Nanobody design against a SLAP domain-containing protein from Companilactobacillus keshanensis

Target sequence: MIRLQLAPNSDWKNDKKMVLDGVTYYRVSTNAWVKASDVYIYVYNKSKVRVNPDKNTRVIKPTGKLTDRALESSTDWKTDRYATINNEMYYRVSTEGFVKASEVHEYK

Starting nanobody (VHH) sequence: QVQLQESGGGLVQPGGSLRLSCAASGDIFSIFVMGWYRQSPGKQRELVATIFNNGMTNHVYSVKGRFTISRENAKNAWYLQMNSLKPEDTGVYYCHAKDINGRPSWGQGTQVTVSS

Predicted starting complex, target first:
């Protein structure tokens, strides 16, 4: 079962997956399916991340849209989940703010 | 519950290579994501690489291009190929799994020492 965040502001657990004409769907209840492109998949992960020392990291929305915010290099942030967005791994650092996993490092 | 066992650590010279293995047993079909963490003396345990059920991977900046996480589903095994090893890669490497609810499982660790 995969944890899904539906836009806007709903969480669902899926129990089945199908591919129909090249489009992936997740089943979220009896006879209810959502397109994979309308949700992001996340994993609960209470941890910490430090921004890599070479440059600041830009914050994106779960839709993949860049924001005007960046986190300063070598700063530490709490995180409670990581997700796949635009086929890449991201950590959540605020309610709707995500940073690219390759630009930070997670530590326990 | 999932049991994880690492192997393949050892002593290697700078520039050398090692391949770490992680064998899983128990409730292996519950595994959603696997990762390798490492811990150097006096430091916190840090993520090195992650692989998801769908094959997507992430490698931290310090190892990108040198380390590759992979899996072999037929053997219920995951690997970390480590090339171009540096002294700062020295540490205990832990295999780590999470199920769909985020419940973690850890291996016992395998020592990697990069020294001339």
């Amino acid at each position: 079962m995969i944890r899904l965040q539906l836009a806007p502001n709903s969480d669902w657990k899926n129990d089945k997956k199908m591919v129909l004409d090249g489009v992936t769907y997740y089943r979220v209840s009896t006879n209810a399916w959502v397109k994979a492109s309308d949700v992001y998949i996340y994993v609960y992960n209470k941890s910490k991340v430090r921004v890599n020392p070479d440059k600041n990291t830009r914050v994106i929305k779960p839709t993949g849209k860049l924001t005007d915010r960046a986190l300063e290099s070598s700063t530490d942030w709490k995180t409670d989940r990581y997700a796949t967005i635009n086929n890449e791994m991201y950590y959540r650092v605020s309610t709707e703010g995500f940073v690219k996993a390759s630009e930070v490092h997670e530590y326990k | 519950q999932v049991q994880l066992q690492e192997s393949g650590g050892g002593l290697v010279q700078p520039g050398g290579s090692l391949r770490l293995s992680c064998a899983a047993s128990g409730d292996i079909f519950s595994i959603f994501v696997m990762g390798w963490y490492r811990q150097s003396p006096g430091k916190q345990r840090e993520l090195v690489a992650t692989i998801f059920n769908n094959g997507m991977t992430n490698h931290v900046y310090s190892v990108k291009g040198r380390f590759t996480i992979s899996r072999e589903n037929a053997k219920n095994a995951w690997y970390l190929q480590m090339n171009s090893l540096k002294p700062e890669d020295t540490g205990v490497y832990y295999c780590h799994a999470k199920d769909i609810n985020g419940r973690p499982s850890w291996g016992q660790g395998t020592q990697v020492t990069v020294s001339s």

The site ran from the target's N-terminal residues, Met1 to Arg3, across the strands bearing Val43, Tyr82 and Met89, to its C-terminal residues, Glu106 to Lys108. The nanobody's CDR1 and CDR3 lay near Ile2 and Val43, CDR2 covered Tyr82 and Met89, and the framework hydrogen-bonded to Glu106 and Lys108. Residues are numbered sequentially along each chain, not by an antibody scheme, and all edits are in the nanobody. Every structure and binding outcome here was computed, and none was measured.

Step 1. T50L and I100Y were made in the starting design, where Thr50 in CDR2 rested against the target's Met89 and Ile100 in CDR3 against its Met1. Predicted affinity was higher, and this became the best design so far. Leu50 reached the target's Tyr82 as well as Met89, while Tyr100 lay against Met1 and Ile2 and made a backbone hydrogen bond to Arg3. Both probably covered more nonpolar surface, though their contributions could not be separated.

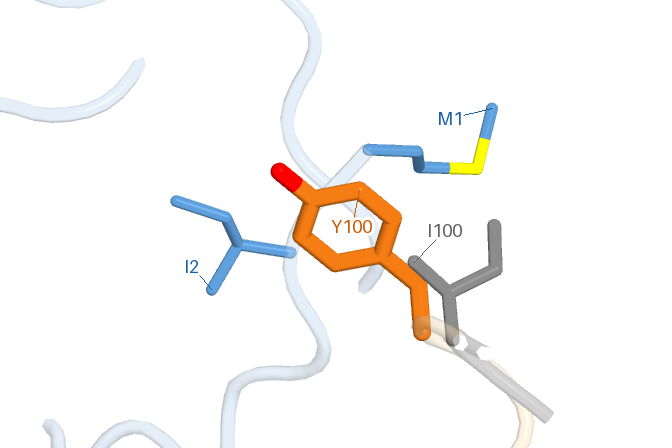
I100Y beside the target's Met1 and Ile2, with the old side chain in gray, the new one in orange and target residues in blue. Throughout, dashed lines are the polar contacts of just the one model drawn; a bond that most other predictions lack is treated as absent in the text.

Step 2. V33W and N101W put tryptophans in CDR1 and CDR3. Val33 had only grazed the target's Tyr82, and Asn101 had hydrogen-bonded to its Arg3. The variant was a far poorer predicted binder and could not be placed reliably on the target. The large rings may not have fitted, and Trp101 lacked the side-chain oxygen that suits an arginine neighbor.

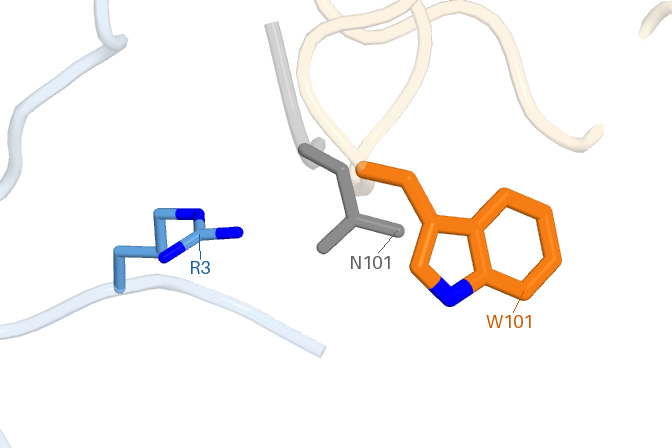
N101W near the target's Arg3, with the variant laid onto the earlier design's pose.

Step 3. L50T and M56Y both changed CDR2, where Leu50 touched the target's Tyr82 and Met89, and Met56 lay across its Thr84, Glu88 and Met89. Predicted affinity fell sharply, and no dependable binding pose emerged. Threonine had been tolerated in the starting design, so suspicion fell partly on Tyr56, a rigid ring replacing a flexible chain, although that edit was not tested alone.

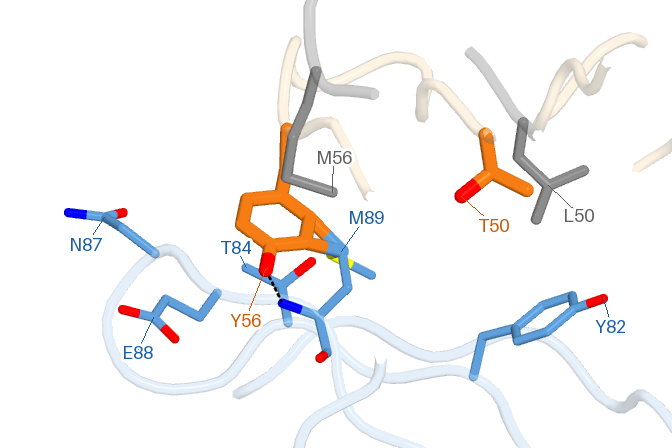
M56Y and L50T with the target's Tyr82, Thr84, Asn87, Glu88 and Met89.

Step 4. L50M was paired with D99F. Leu50 sat against the target's Tyr82 and Met89, whereas Asp99 in CDR3 had no lasting contact with the target. The result was expected to be a much weaker binder, and its position on the target was uncertain. The contacts did not explain this: methionine might have fitted less snugly than leucine, or Phe99 might have reshaped the loop.

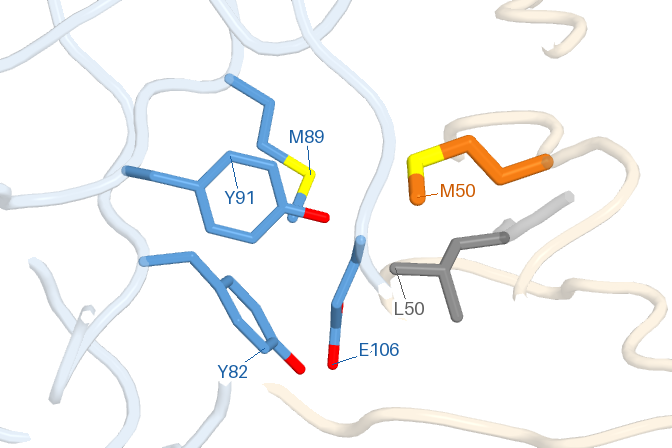
L50M among the target's Tyr82, Met89, Tyr91 and Glu106.

Step 5. N58Y and K98Y introduced tyrosines into CDR2 and CDR3. Asn58 had leaned on the target's Met89. Lys98 had hydrogen-bonded to the target's Asn45 and the backbone of its Tyr44, while lying near the like charge of Lys108. Predicted affinity was far lower, with no trustworthy model of the complex. Any relief from charge repulsion may have been outweighed by losing the lysine's hydrogen bonds.

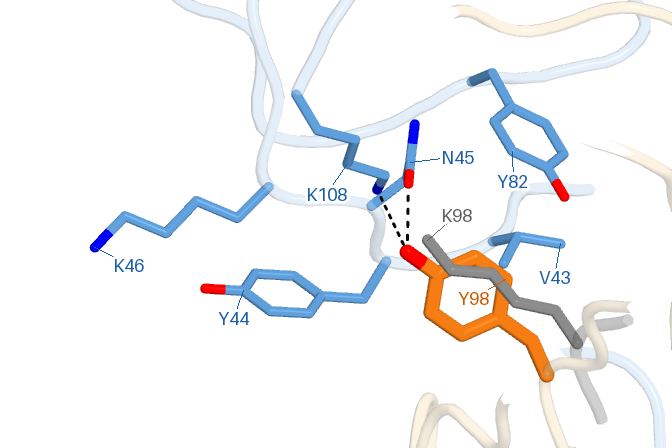
K98Y near the target's Val43, Tyr44, Asn45, Tyr82 and Lys108.

Step 6. N58E and K98F changed the same two residues, the asparagine beside the target's Met89 and the lysine bonded to its Tyr44 and Asn45. This was a much poorer predicted binder, without a settled pose. Phenylalanine cannot donate side-chain hydrogen bonds, so the result again suggested a need for Lys98, though a charge next to Met89 could also have been costly.

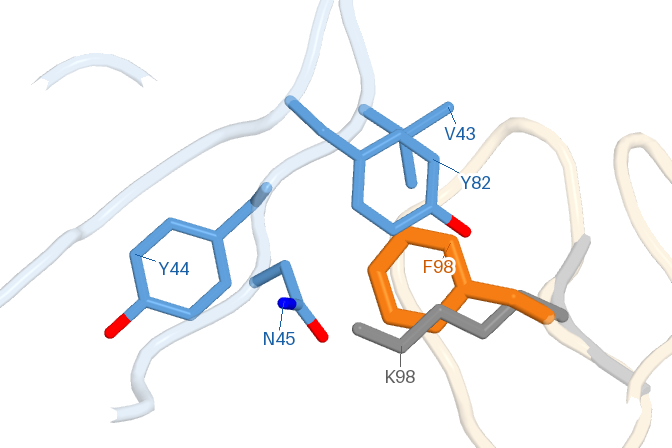
K98F near the target's Val43, Tyr44, Asn45 and Tyr82, with the variant laid onto the earlier design's pose.

Step 7. N58Y was combined with G102V. Asn58 contacted the target's Met89, and Gly102 in CDR3 just brushed its Val43 and Tyr44. Predicted affinity was lower, and the nanobody's placement was unclear. Since Lys98 was intact, the loss suggested that position 58 disfavored a ring, that branched valine crowded position 102, or both.

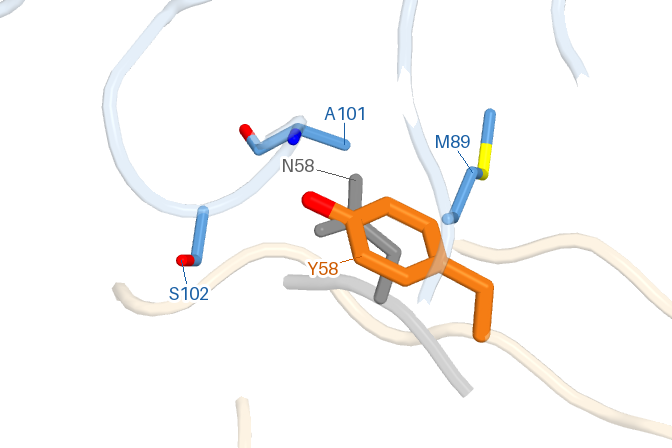
N58Y beside the target's Met89, Ala101 and Ser102.

Step 8. F52H and Y100F exchanged one aromatic residue for another at each position. Phe52 in CDR2 had rested on the target's Tyr82 and Met89, and Tyr100 on its Met1 and Ile2, with a backbone hydrogen bond to Arg3. The variant was expected to be a far weaker binder and yielded no reliable pose. Phe100 lacked only a hydroxyl, so polar histidine on a hydrophobic patch seemed the likelier cause.

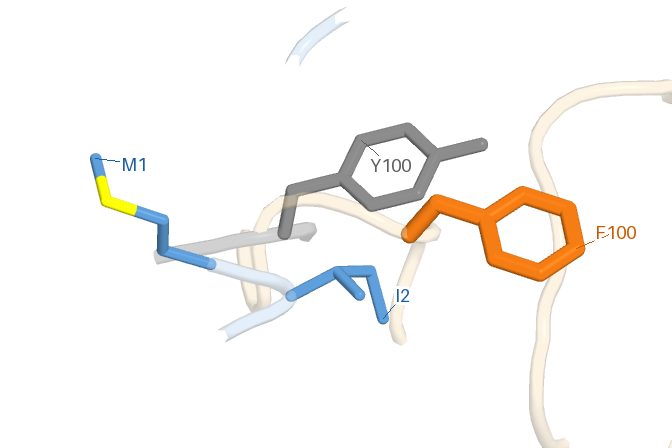
Y100F next to the target's Met1 and Ile2.

Step 9. V33I and L50Y enlarged two side chains facing the target's Tyr82. Val33 had scarcely reached it, while Leu50 lay against both it and Met89. A large drop in predicted affinity followed, and the complex could not be modelled with confidence. Together, the larger residues may have overfilled the space around Tyr82.

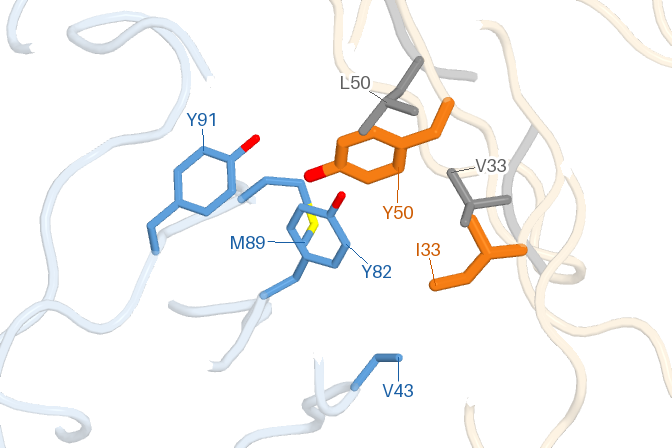
L50Y and V33I with the target's Val43, Tyr82, Met89 and Tyr91.

Step 10. F32Y and Y100D were also made in the step 1 design. Phe32 in CDR1 touched the target's Val43, and Tyr100 covered its Met1 and Ile2, with a backbone hydrogen bond to Arg3. Predicted affinity rose, making this the best design so far. Tyr32 contacted both Ile2 and Val43 of the target, and Asp100 lay against Met1 and hydrogen-bonded to its backbone. A ring was evidently unnecessary at position 100, where an acid may have suited the positively charged surroundings, but either edit could have supplied the gain.

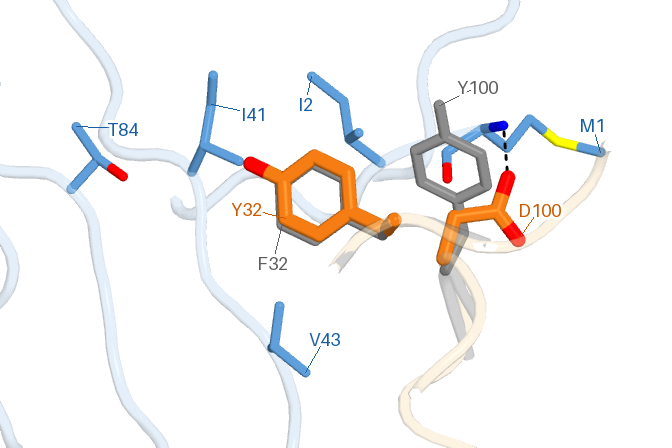
F32Y and Y100D with the target's Met1, Ile2, Ile41, Val43 and Thr84.

Step 11. Y32S and G102R replaced the ring lying on the target's Ile2 and Val43 and the glycine skimming its Val43 and Tyr44. Against the step 10 design, this was a far poorer predicted binder, and no convincing pose was found. Serine was probably too small to cover the hydrophobic patch, and arginine would have brought positive charge near the target's Arg3.

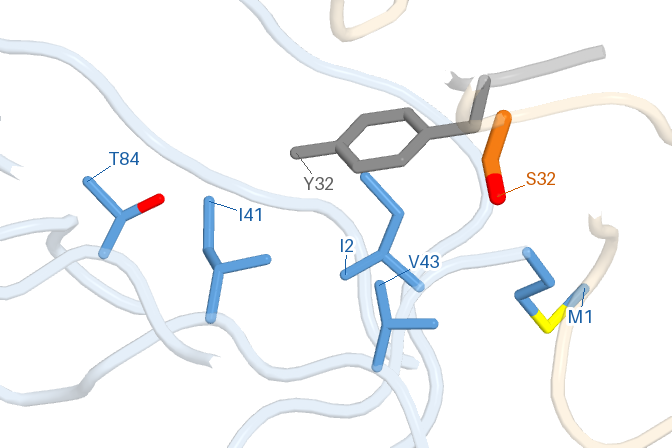
Y32S near the target's Met1, Ile2, Ile41, Val43 and Thr84.

Step 12. Y32K and L50V altered the ring against the target's Ile2 and Val43 and the leucine against its Tyr82 and Met89. Predicted affinity was much lower, and the binding mode was unresolved. Both hydrophobic patches may have suffered, one from gaining a charged neighbor and the other from valine's shorter reach.

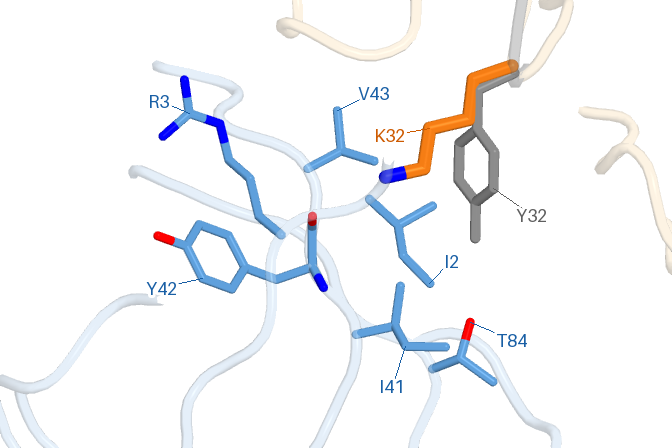
Y32K near the target's Ile2, Arg3, Ile41 and Val43, with the variant laid onto the earlier design's pose.

Step 13. N101D and G102S changed adjacent CDR3 residues. In the step 10 design, Asn101 had only slight contact with the target's Arg3, Lys13 and Tyr44, and Gly102 with its Val43 and Tyr44. The variant was expected to be a stronger binder and became the best design so far. Asp101 formed salt bridges with Arg3 and Lys13, along with a backbone hydrogen bond to Arg3. Ser102 nestled against Tyr44 and hydrogen-bonded to its backbone and to Arg3. Together they probably turned a loose approach into a well-matched polar network.

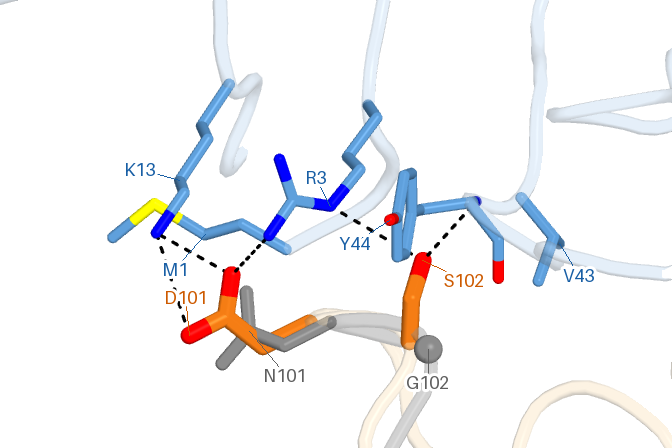
N101D and G102S with the target's Met1, Arg3, Lys13, Val43 and Tyr44.

Step 14. F52N and S102I replaced the ring on the target's Tyr82 and Met89 and the serine hydrogen-bonded to its Arg3 and Tyr44. Compared with the step 13 design, predicted affinity dropped steeply, leaving no credible pose. Asparagine offered little hydrophobic surface and isoleucine had no hydroxyl, so either could have been responsible.

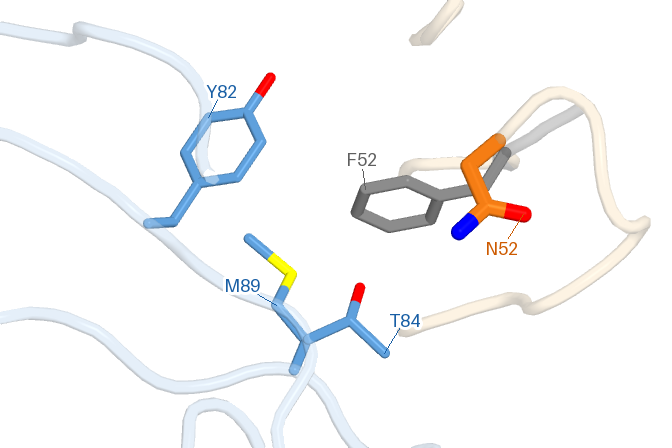
F52N near the target's Tyr82, Thr84 and Met89, with the variant laid onto the earlier design's pose.

Step 15. L50V was made with S102N. Leu50 contacted the target's Tyr82 and Met89, and Ser102 was bonded to its Arg3 and the backbone of Tyr44. The pair gave a much poorer predicted binder whose placement remained in doubt. Asparagine can form hydrogen bonds but may have been too large here, and the shortened side chain at position 50 was a suspect as in step 12.

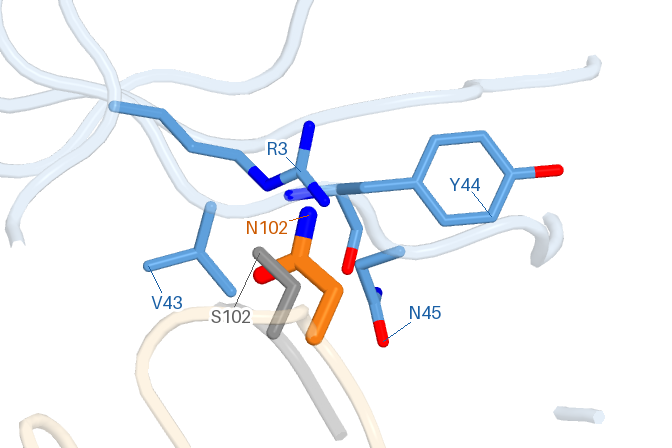
S102N near the target's Arg3, Val43, Tyr44 and Asn45, with the variant laid onto the earlier design's pose.

Step 16. D100S and S102I were both in CDR3. Asp100 lay against the target's Met1 and Ile2 and hydrogen-bonded to the Met1 backbone, while Ser102 engaged its Arg3 and Tyr44. The variant was expected to be a much weaker binder. Ser100 kept the aspartate's contacts and added a backbone hydrogen bond to Arg3, but Ile102 made no stable contact, and the nanobody's Asn58 lost touch with the target's Ala101. This pointed to the loss of Ser102, although removing the charge at position 100 may also have mattered.

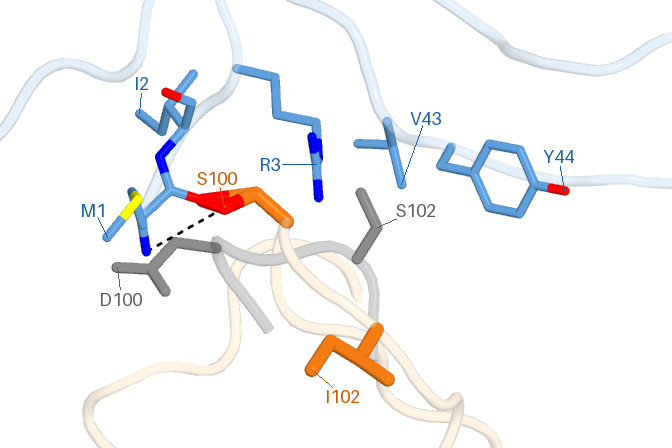
D100S and S102I with the target's Met1, Ile2, Arg3, Val43 and Tyr44.

The best design overall came from step 13 and carried F32Y, T50L, I100D, N101D and G102S relative to the start. Its predicted affinity was far higher than the starting design's, and its interface was modelled with moderate confidence.

Final nanobody sequence: QVQLQESGGGLVQPGGSLRLSCAASGDIFSIYVMGWYRQSPGKQRELVALIFNNGMTNHVYSVKGRFTISRENAKNAWYLQMNSLKPEDTGVYYCHAKDDDSRPSWGQGTQVTVSS

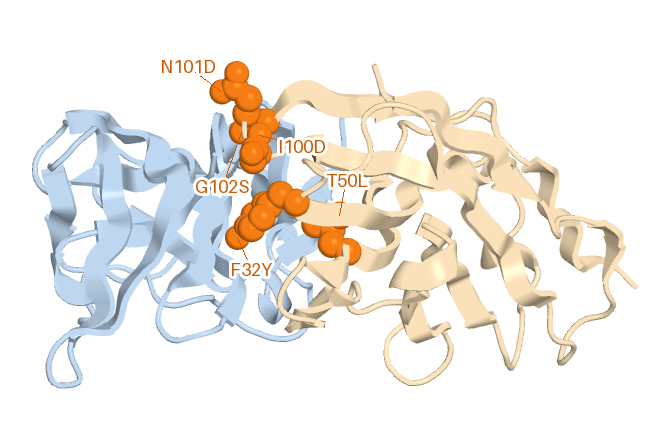
The whole final complex, with the target in pale blue, the nanobody in pale orange and side chains that differ from the start as orange spheres.

The predictions favored a nanobody that covered two hydrophobic patches and met the target's basic residues with acidic and small polar side chains. Because edits came in pairs, each individual preference was an inference. The target's Ile2, Ile41 and Val43 suited an aromatic ring at nanobody position 32. Its Tyr82 and Met89 suited Leu50 and Phe52, with Met56 and Asn58 alongside. In CDR3, the favored arrangement was Lys98 bonding to the target's Tyr44 and Asn45, Asp100 at Met1, Asp101 pairing with Arg3 and Lys13, and Ser102 bridging Arg3 and Tyr44. The framework's Tyr37, Gln44, Arg45 and Leu47 held the target's Glu106 to Lys108 and were never varied.

The predictions disfavored variants with serine or lysine at position 32, polar replacements for Phe52, rings at positions 56, 98 or 99, or anything larger than serine at position 102. Variants that enlarged Val33, replaced Leu50 or Asn58, or put tryptophan at position 101 also had lower predicted affinity, so added bulk was generally something to avoid at this site.